# Side-chain swaps in a nanobody against a bacterial CYTH domain-containing protein

Target, a bacterial CYTH domain-containing protein: MPNIEIKAHCPDLANATVIAKHVATKHLGMDHQIDTYFRTPNGRLKLRESSLSGAMLIPYIRSNISGPKKSDYALLRTDDPALSKRLLSEILGIETIVEKHRDIYLAGNVRIHLDNVKGLGTFMEFEAVYQNMDDESTEHKKVHELIKTFGLQEADLIQGSYRELSTATTTS

Starting nanobody, numbered sequentially along the chain: QLQLVESGGGLVQAGGSMRLSCAASRNIFLLYMGWHRQAPGKQRELVAKIFLFSIRYADSVKGRFTISRDNTKNTVYLQMNSLKVEDTAVYYCAAHDLSTGEDYWGQGTQVTVSS

Backbone model:
């Protein structure tokens, strides 16, 4: 399914929270997420441990070539996350761990994430998922209005995942 | 009030490359920017568009053309590689303001690809 998503630095999460409460139609709550990324010869594999939704293994095939999209991933429930984590860590090795506290709001169909990411800082994300291309302009307008409402500037915007930011910091 | 000025067009041999530029009179950060083209006797068609990190191309140019922008210069670019005679057209820069619904167009720049 096509989507638009924005990630940005957000040094003032308290102010962002006030704004999110004004625009949101629903507050899903604070989620403590620990994403363990395993080393794999192809694609990505992570275990997400979430305080709101439990643990999931998320295999994902990276589509090279800046071609965006393609949801080549699955959400696999694990009944024993501690054992899964230990065994997969021994079998594959750990590439990196991303730990964050994510406060989750919905403004209609748009997910708003206010993130405190351990070791990386504080961030905000918007994600709008739409079912067909006829809705693209409407969804882009929603994200445009949220950028203005939260006062985000171009310099605040980031490309890339927290995994990429975490590993870039280590190698650079 | 937004003015768009295209540059970089001209004559090029098939298989060659060319880069078009579109200078905007004000900040383009939150504008929906794009390139359209119109060949003689044909309707204007979308070539590429960009909004924030969201990019889309017409099928006929995927893999050959790349849209990009430099917000510090308020400029959008179209890099055109592996040009074909059928790419011959007037290329127009376009902007759409999502908050007002207004569209803005440049005057166009001619691209001619000779065989």
């Amino acid at each position: 399914m096509p989507n638009i998503e924005i990630k940005a630095h957000c040094p003032d999460l308290a102010n962002a929270t006030v704004i999110a409460k004004h625009v949101a139609t629903k507050h899903l709550g604070m989620d403590h997420q620990i994403d363990t990324y395993f080393r794999t010869p192809n694609g990505r594999l992570k275990l997400r441990e979430s305080s709101l939704s439990g643990a999931m293994l998320i295999p994902y095939i990276r589509s090279n070539i800046s071609g965006p999209k393609k949801s080549d991933y699955a959400l696999l429930r694990t009944d024993d996350p501690a054992l899964s984590k230990r065994l997969l860590s021994e079998i594959l090795g750990i590439e990196t761990i991303v730990e964050k506290h994510r406060d989750i709001y919905l403004a209609g169909n748009v997910r708003i994430h206010l993130d405190n990411v351990k070791g990386l800082g504080t961030f905000m994300e918007f994600e709008a998922v739409y079912q067909n291309m006829d809705d693209e302009s409407t969804e882009h307008k929603k994200v445009h209005e949220l950028i203005k409402t939260f006062g985000l500037q171009e310099a605040d915007l980031i490309q890339g995942s927290y995994r990429e930011l975490s590993t870039a910091t280590t190698t650079s | 009030q937004l003015q768009l000025v295209e540059s970089g067009g001209g004559l090029v041999q098939a298989g060659g490359s060319m880069r078009l530029s579109c200078a905007a009179s004000r900040n383009i950060f939150l504008l929906y920017m794009g390139w359209h083209r119109q060949a003689p006797g044909k309707q204007r068609e979308l070539v590429a568009k960009i909004f924030l990190f969201s990019i889309r191309y017409a099928d006929s140019v995927k893999g050959r053309f790349t849209i990009s922008r430099d917000n510090t210069k308020n400029t959008v670019y179209l890099q055109m590689n592996s040009l074909k005679v059928e790419d011959t057209a007037v290329y127009y820069c376009a902007a759409h303001d999502l908050s007002t619904g207004e569209d803005y167009w440049g005057q166009g720049t001619q691209v001619t690809v000779s065989s």

All structures and changes in binding were predicted, and none was measured.

## Arginine 56 to tyrosine

Swapping arginine 56 to tyrosine in the binder's CDR2 loop was predicted to weaken binding. Arg56 had lain against target Met133 and formed a salt bridge with Glu136. The mutant could not be placed reliably on the target, plausibly because neutral tyrosine cannot replace that charge pairing. The starting design remained the template, the best design so far.

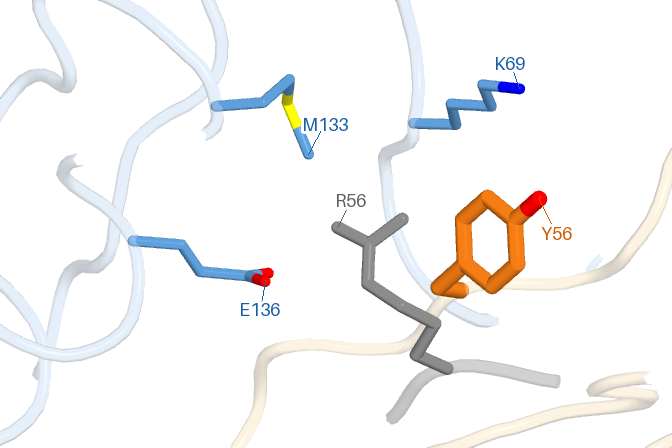
Arginine 56 to tyrosine, with the old side chain gray, the new one orange, and target Lys69, Met133 and Glu136 blue. In every panel, a dashed line is a polar contact in that particular model; some don't hold up in repeat predictions, and the text doesn't count them.

## Leucine 52 to glutamate and leucine 98 to glutamine

Predicted binding under leucine 52 to glutamate and leucine 98 to glutamine was impaired. In the template, Leu52 of CDR2 touched target Ile6 and Ile147, while Leu98 of CDR3 rested on target His140 and His144. No dependable complex emerged. Polar replacements probably suited these packing roles poorly, though either swap could have been responsible.

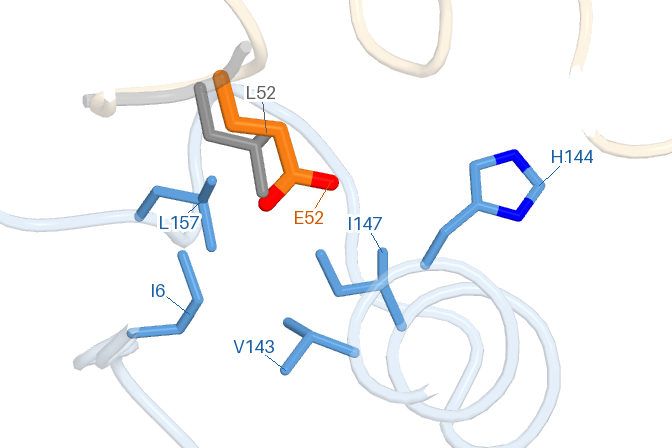
Leucine 52 to glutamate, overlaid on the template's pose near target Ile6 and Ile147.

## Leucine 30 to lysine and serine 99 to threonine

The computed outcome of leucine 30 to lysine with serine 99 to threonine was a less stable complex. Leu30 of CDR1 had nestled against His144, Ile147 and Lys148 on a target helix, which Ser99 of CDR3 only grazed. A new positive charge beside target Lys148 may have been repelled, but the mutant's placement was uncertain and neither swap was tried alone.

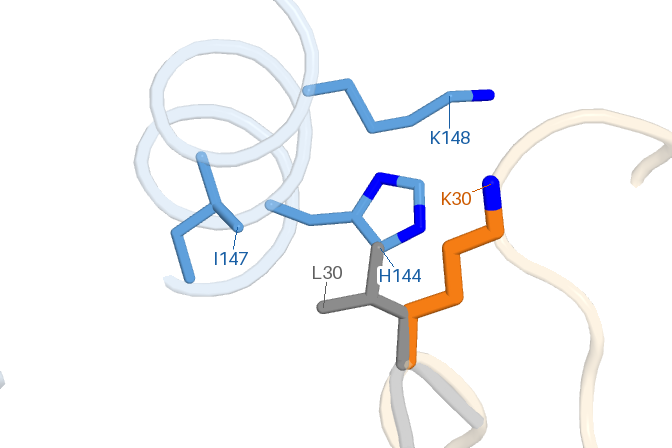
Leucine 30 to lysine, overlaid on the template's pose beside target His144, Ile147 and Lys148.

## Phenylalanine 29 to lysine

In the phenylalanine 29 to lysine mutant, modelled binding was diminished. The CDR1 ring had spread across target Ile147, Gln153, Glu154 and Leu157. Lysine's contacts could not be established, but a slender, charged chain seemed a poor substitute for that broad surface.

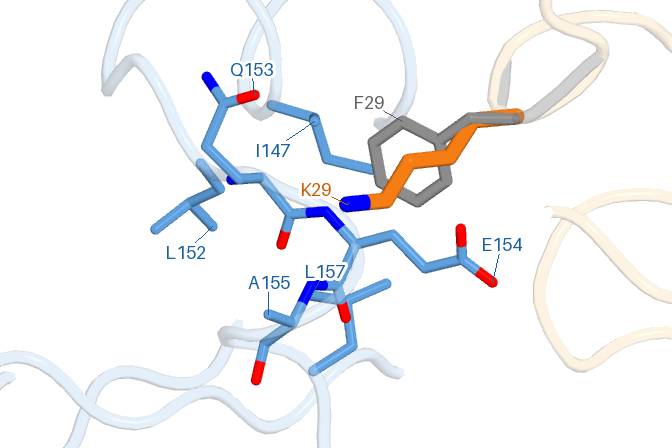
Phenylalanine 29 to lysine, overlaid on the template's pose near target Ile147, Gln153, Glu154 and Leu157.

## Serine 54 to histidine and leucine 98 to tyrosine

The prediction flagged serine 54 to histidine with leucine 98 to tyrosine as probably tighter than the template. Ser54 of CDR2 had merely brushed target His140, whereas histidine leaned on both Ile4 and His140. Binder Tyr98 kept leucine's packing partners, added packing against target Ser137 and Lys141, and hydrogen-bonded to His140.

The larger rings apparently filled enough space to offset the loss of hydrogen bonds from binder Tyr32 to target His140 and, through the backbone, between binder position 98 and target Lys141. Their separate contributions were unclear, and both entered the template.

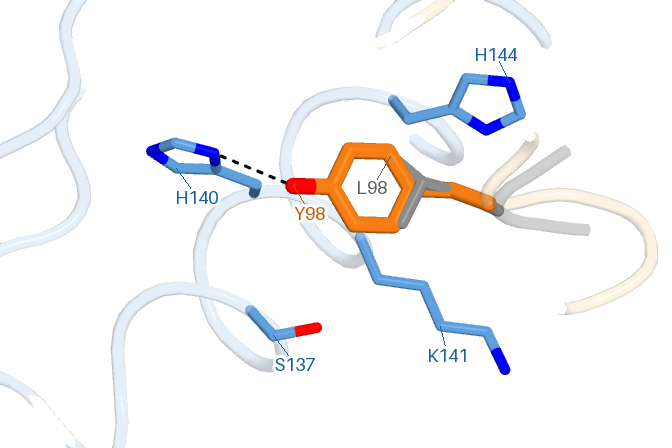
Leucine 98 to tyrosine beside target Ser137, His140, Lys141 and His144.

## Histidine 54 to leucine

Computationally, the binder carrying histidine 54 to leucine bound far less favorably than the new template. Histidine had contacted target Ile4 and His140, and with leucine no trustworthy arrangement was found. Hydrophobic bulk alone seemed insufficient, suggesting that the ring's flat shape or polar nitrogens mattered.

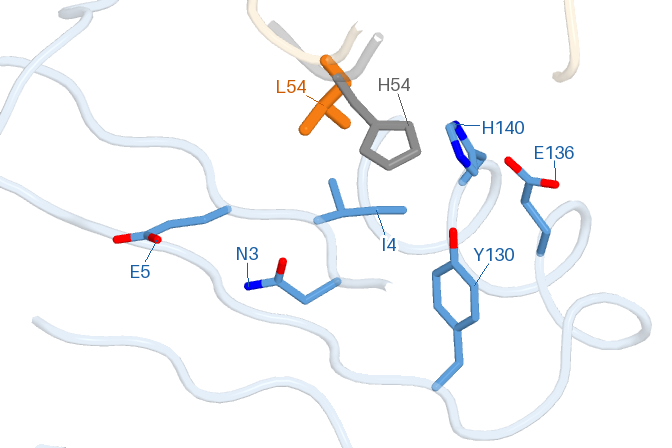
Histidine 54 to leucine near target Ile4, Glu5 and His140.

## Histidine 54 to asparagine and aspartate 103 to asparagine

Swapping histidine 54 to asparagine and aspartate 103 to asparagine was predicted to weaken binding greatly. The mutant's geometry was unresolved. Asp103 of CDR3 had made no lasting target contact, so the likelier cause was losing the His54 ring from target Ile4 and His140. An indirect effect of removing the aspartate's charge remained possible.

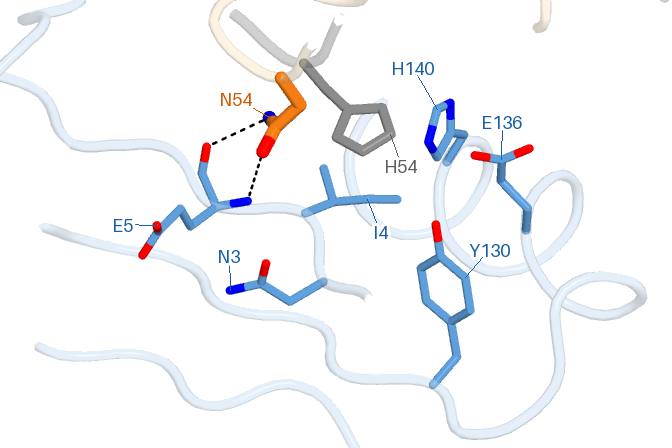
Histidine 54 to asparagine near target Ile4, Glu5 and His140.

## Phenylalanine 51 to isoleucine and phenylalanine 53 to threonine

Modelled binding under phenylalanine 51 to isoleucine and phenylalanine 53 to threonine was severely impaired. In CDR2, Phe51 had sat against target Ile4, His140 and His144, and Phe53 had covered target Leu157, Ile158 and Gln159. The mutant found no convincing fit. Smaller, branched side chains probably could not span those patches, although the cost of each swap was unknown.

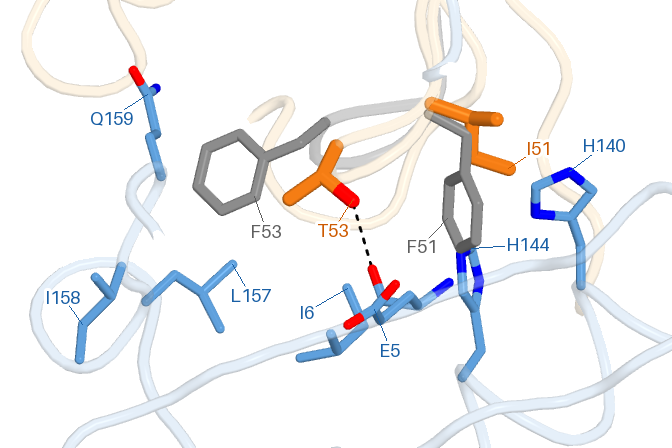
Phenylalanine 51 to isoleucine and phenylalanine 53 to threonine, with target His140, His144 and Leu157 to Gln159.

## Phenylalanine 29 to glutamine and arginine 56 to lysine

The predicted outcome of phenylalanine 29 to glutamine with arginine 56 to lysine was a much less stable complex. In this template, Phe29 met target Gln153, Glu154 and Leu157, and Arg56 still engaged target Met133 and Glu136. No new contacts could be assigned with confidence. Lysine preserved the charge, so the loss may have reflected the missing aromatic ring, arginine's longer reach, or both.

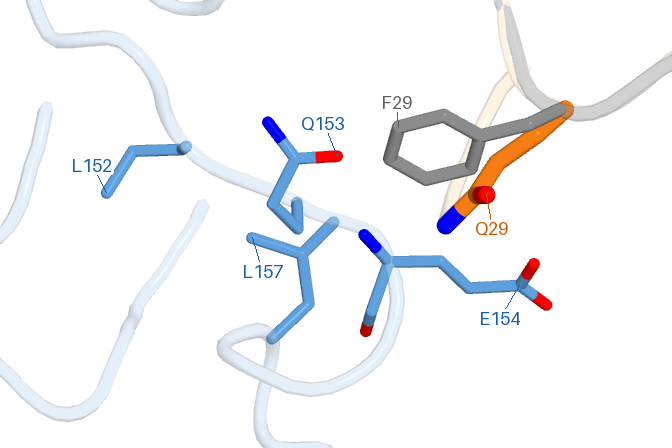
Phenylalanine 29 to glutamine, overlaid on the template's pose near target Gln153, Glu154 and Leu157.

## Phenylalanine 29 to tryptophan

In the phenylalanine 29 to tryptophan mutant, predicted binding was enhanced. Tryptophan retained target Gln153, Glu154 and Leu157 and also reached Ile147, which phenylalanine had touched in the starting design but not in the current template. The larger indole ring probably covered this patch more fully. Trp29 joined the template.

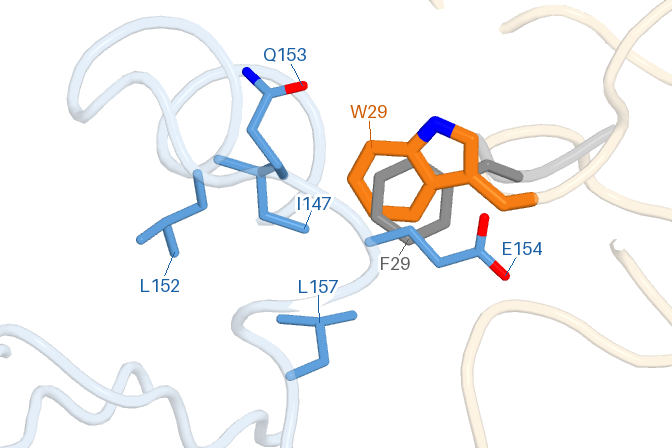
Phenylalanine 29 to tryptophan beside target Ile147, Gln153, Glu154 and Leu157.

## Histidine 54 to leucine and arginine 56 to tyrosine

The calculation flagged histidine 54 to leucine with arginine 56 to tyrosine as probably far looser than the template. In the updated template, His54 touched target Ile4 and hydrogen-bonded to the Glu5 backbone, while Arg56 paired with target Glu136. The mutant had no settled position. Its side chains could supply neither that hydrogen bond nor the salt bridge, and each swap had already fared poorly alone.

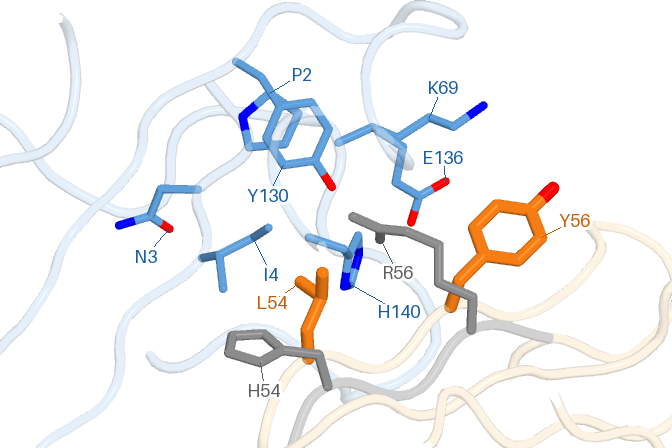
Histidine 54 to leucine and arginine 56 to tyrosine near target Ile4, Glu136 and His140.

## Tyrosine 98 to phenylalanine

Computationally, the binder carrying tyrosine 98 to phenylalanine bound comparably to the template. Either ring lay against target His140, Lys141 and His144, and binder His54 picked up packing with target Glu5. Since the swap removed only a hydroxyl, the ring appeared to do most of the work here. The template kept Tyr98.

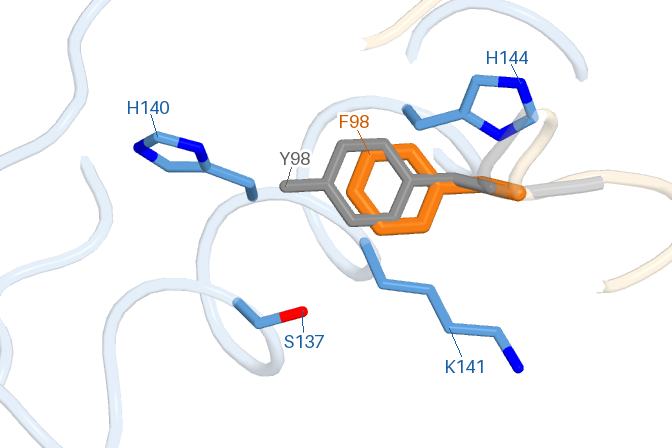
Tyrosine 98 to phenylalanine beside target His140, Lys141 and His144.

## Asparagine 27 to lysine and tyrosine 98 to aspartate

Swapping asparagine 27 to lysine and tyrosine 98 to aspartate was predicted to weaken binding sharply. Asn27 of CDR1 had only skimmed target Glu154, whereas Tyr98 had covered target His140, Lys141 and His144. Replacing that ring with a short acid was the more plausible cause, but paired swaps and an unreliable structure left this open.

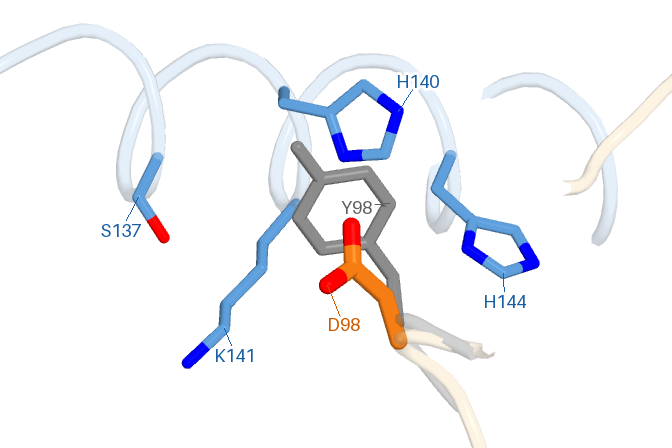
Tyrosine 98 to aspartate near target His140, Lys141 and His144.

## Tyrosine 32 to serine and histidine 54 to glycine

Computed binding under tyrosine 32 to serine and histidine 54 to glycine was heavily impaired. Tyr32 of CDR1 had rested on target His140, and His54 had engaged target Ile4 and Glu5. No clear binding mode remained. Glycine removed the side chain and may have loosened the loop, though the serine could also have contributed.

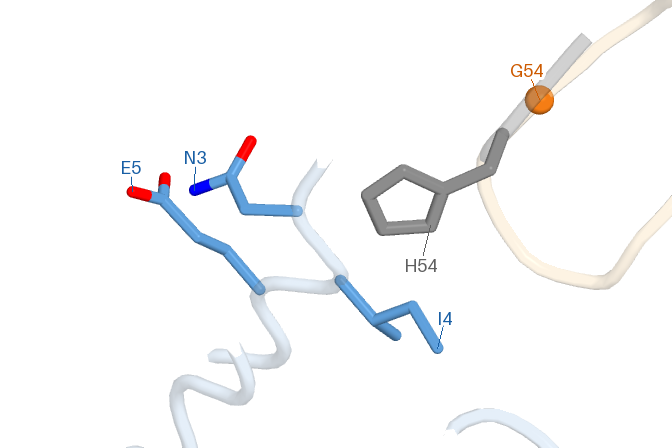
Histidine 54 to glycine beside target Asn3, Ile4 and Glu5.

## Tyrosine 32 to glutamate

The predicted outcome of tyrosine 32 to glutamate was a far more stable complex. Tyrosine's packing against target His140 gave way to a hydrogen bond with the same residue, and a carboxylate is a good acceptor for a histidine NH. However, Glu32 also sat near the like-charged target Glu136, so the contacts did not fully explain the size of the gain. The swap was kept.

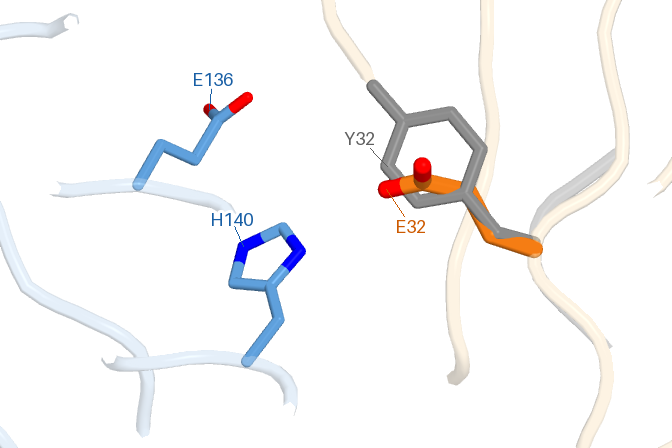
Tyrosine 32 to glutamate with target Glu136 and His140.

## The resulting design and the target's preferences

The best design carried Trp29, Glu32, His54 and Tyr98. It was predicted to bind far better than the start, with a confidently modelled interface.

Its sequence: QLQLVESGGGLVQAGGSMRLSCAASRNIWLLEMGWHRQAPGKQRELVAKIFLFHIRYADSVKGRFTISRDNTKNTVYLQMNSLKVEDTAVYYCAAHDYSTGEDYWGQGTQVTVSS

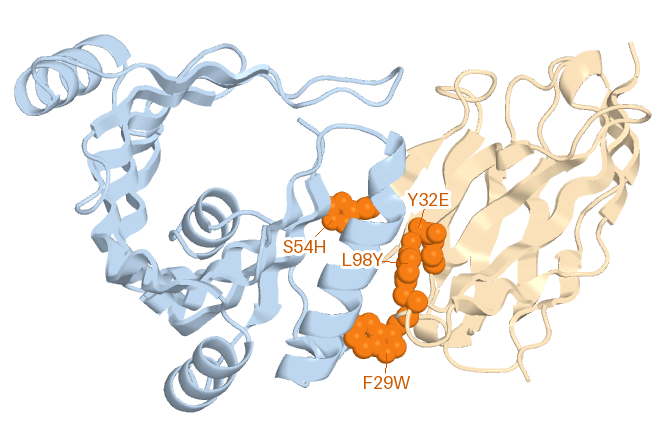
The whole final complex, with the target pale blue, the binder pale orange and side chains differing from the start as orange spheres.

The predictions favored broad nonpolar coverage of the target helix around His140 to Ile147 and its neighboring segments. On the binder, that meant a large aromatic at 29, preferably tryptophan, and tyrosine or phenylalanine at 98. Leu30, Phe51, Leu52 and Phe53 completed this surface, although they were changed only in double mutants.

Among the polar positions, the predictions favored histidine at 54 beside target Ile4, glutamate at 32 facing target His140, and arginine at 56 paired with target Glu136. Binder Lys49 also formed a salt bridge with that glutamate, and framework Asn71 hydrogen-bonded to target Glu154, but neither was varied.

The predictions argued against replacing His54 or Arg56, and against shrinking the binder's packing residues or making them charged or strongly polar.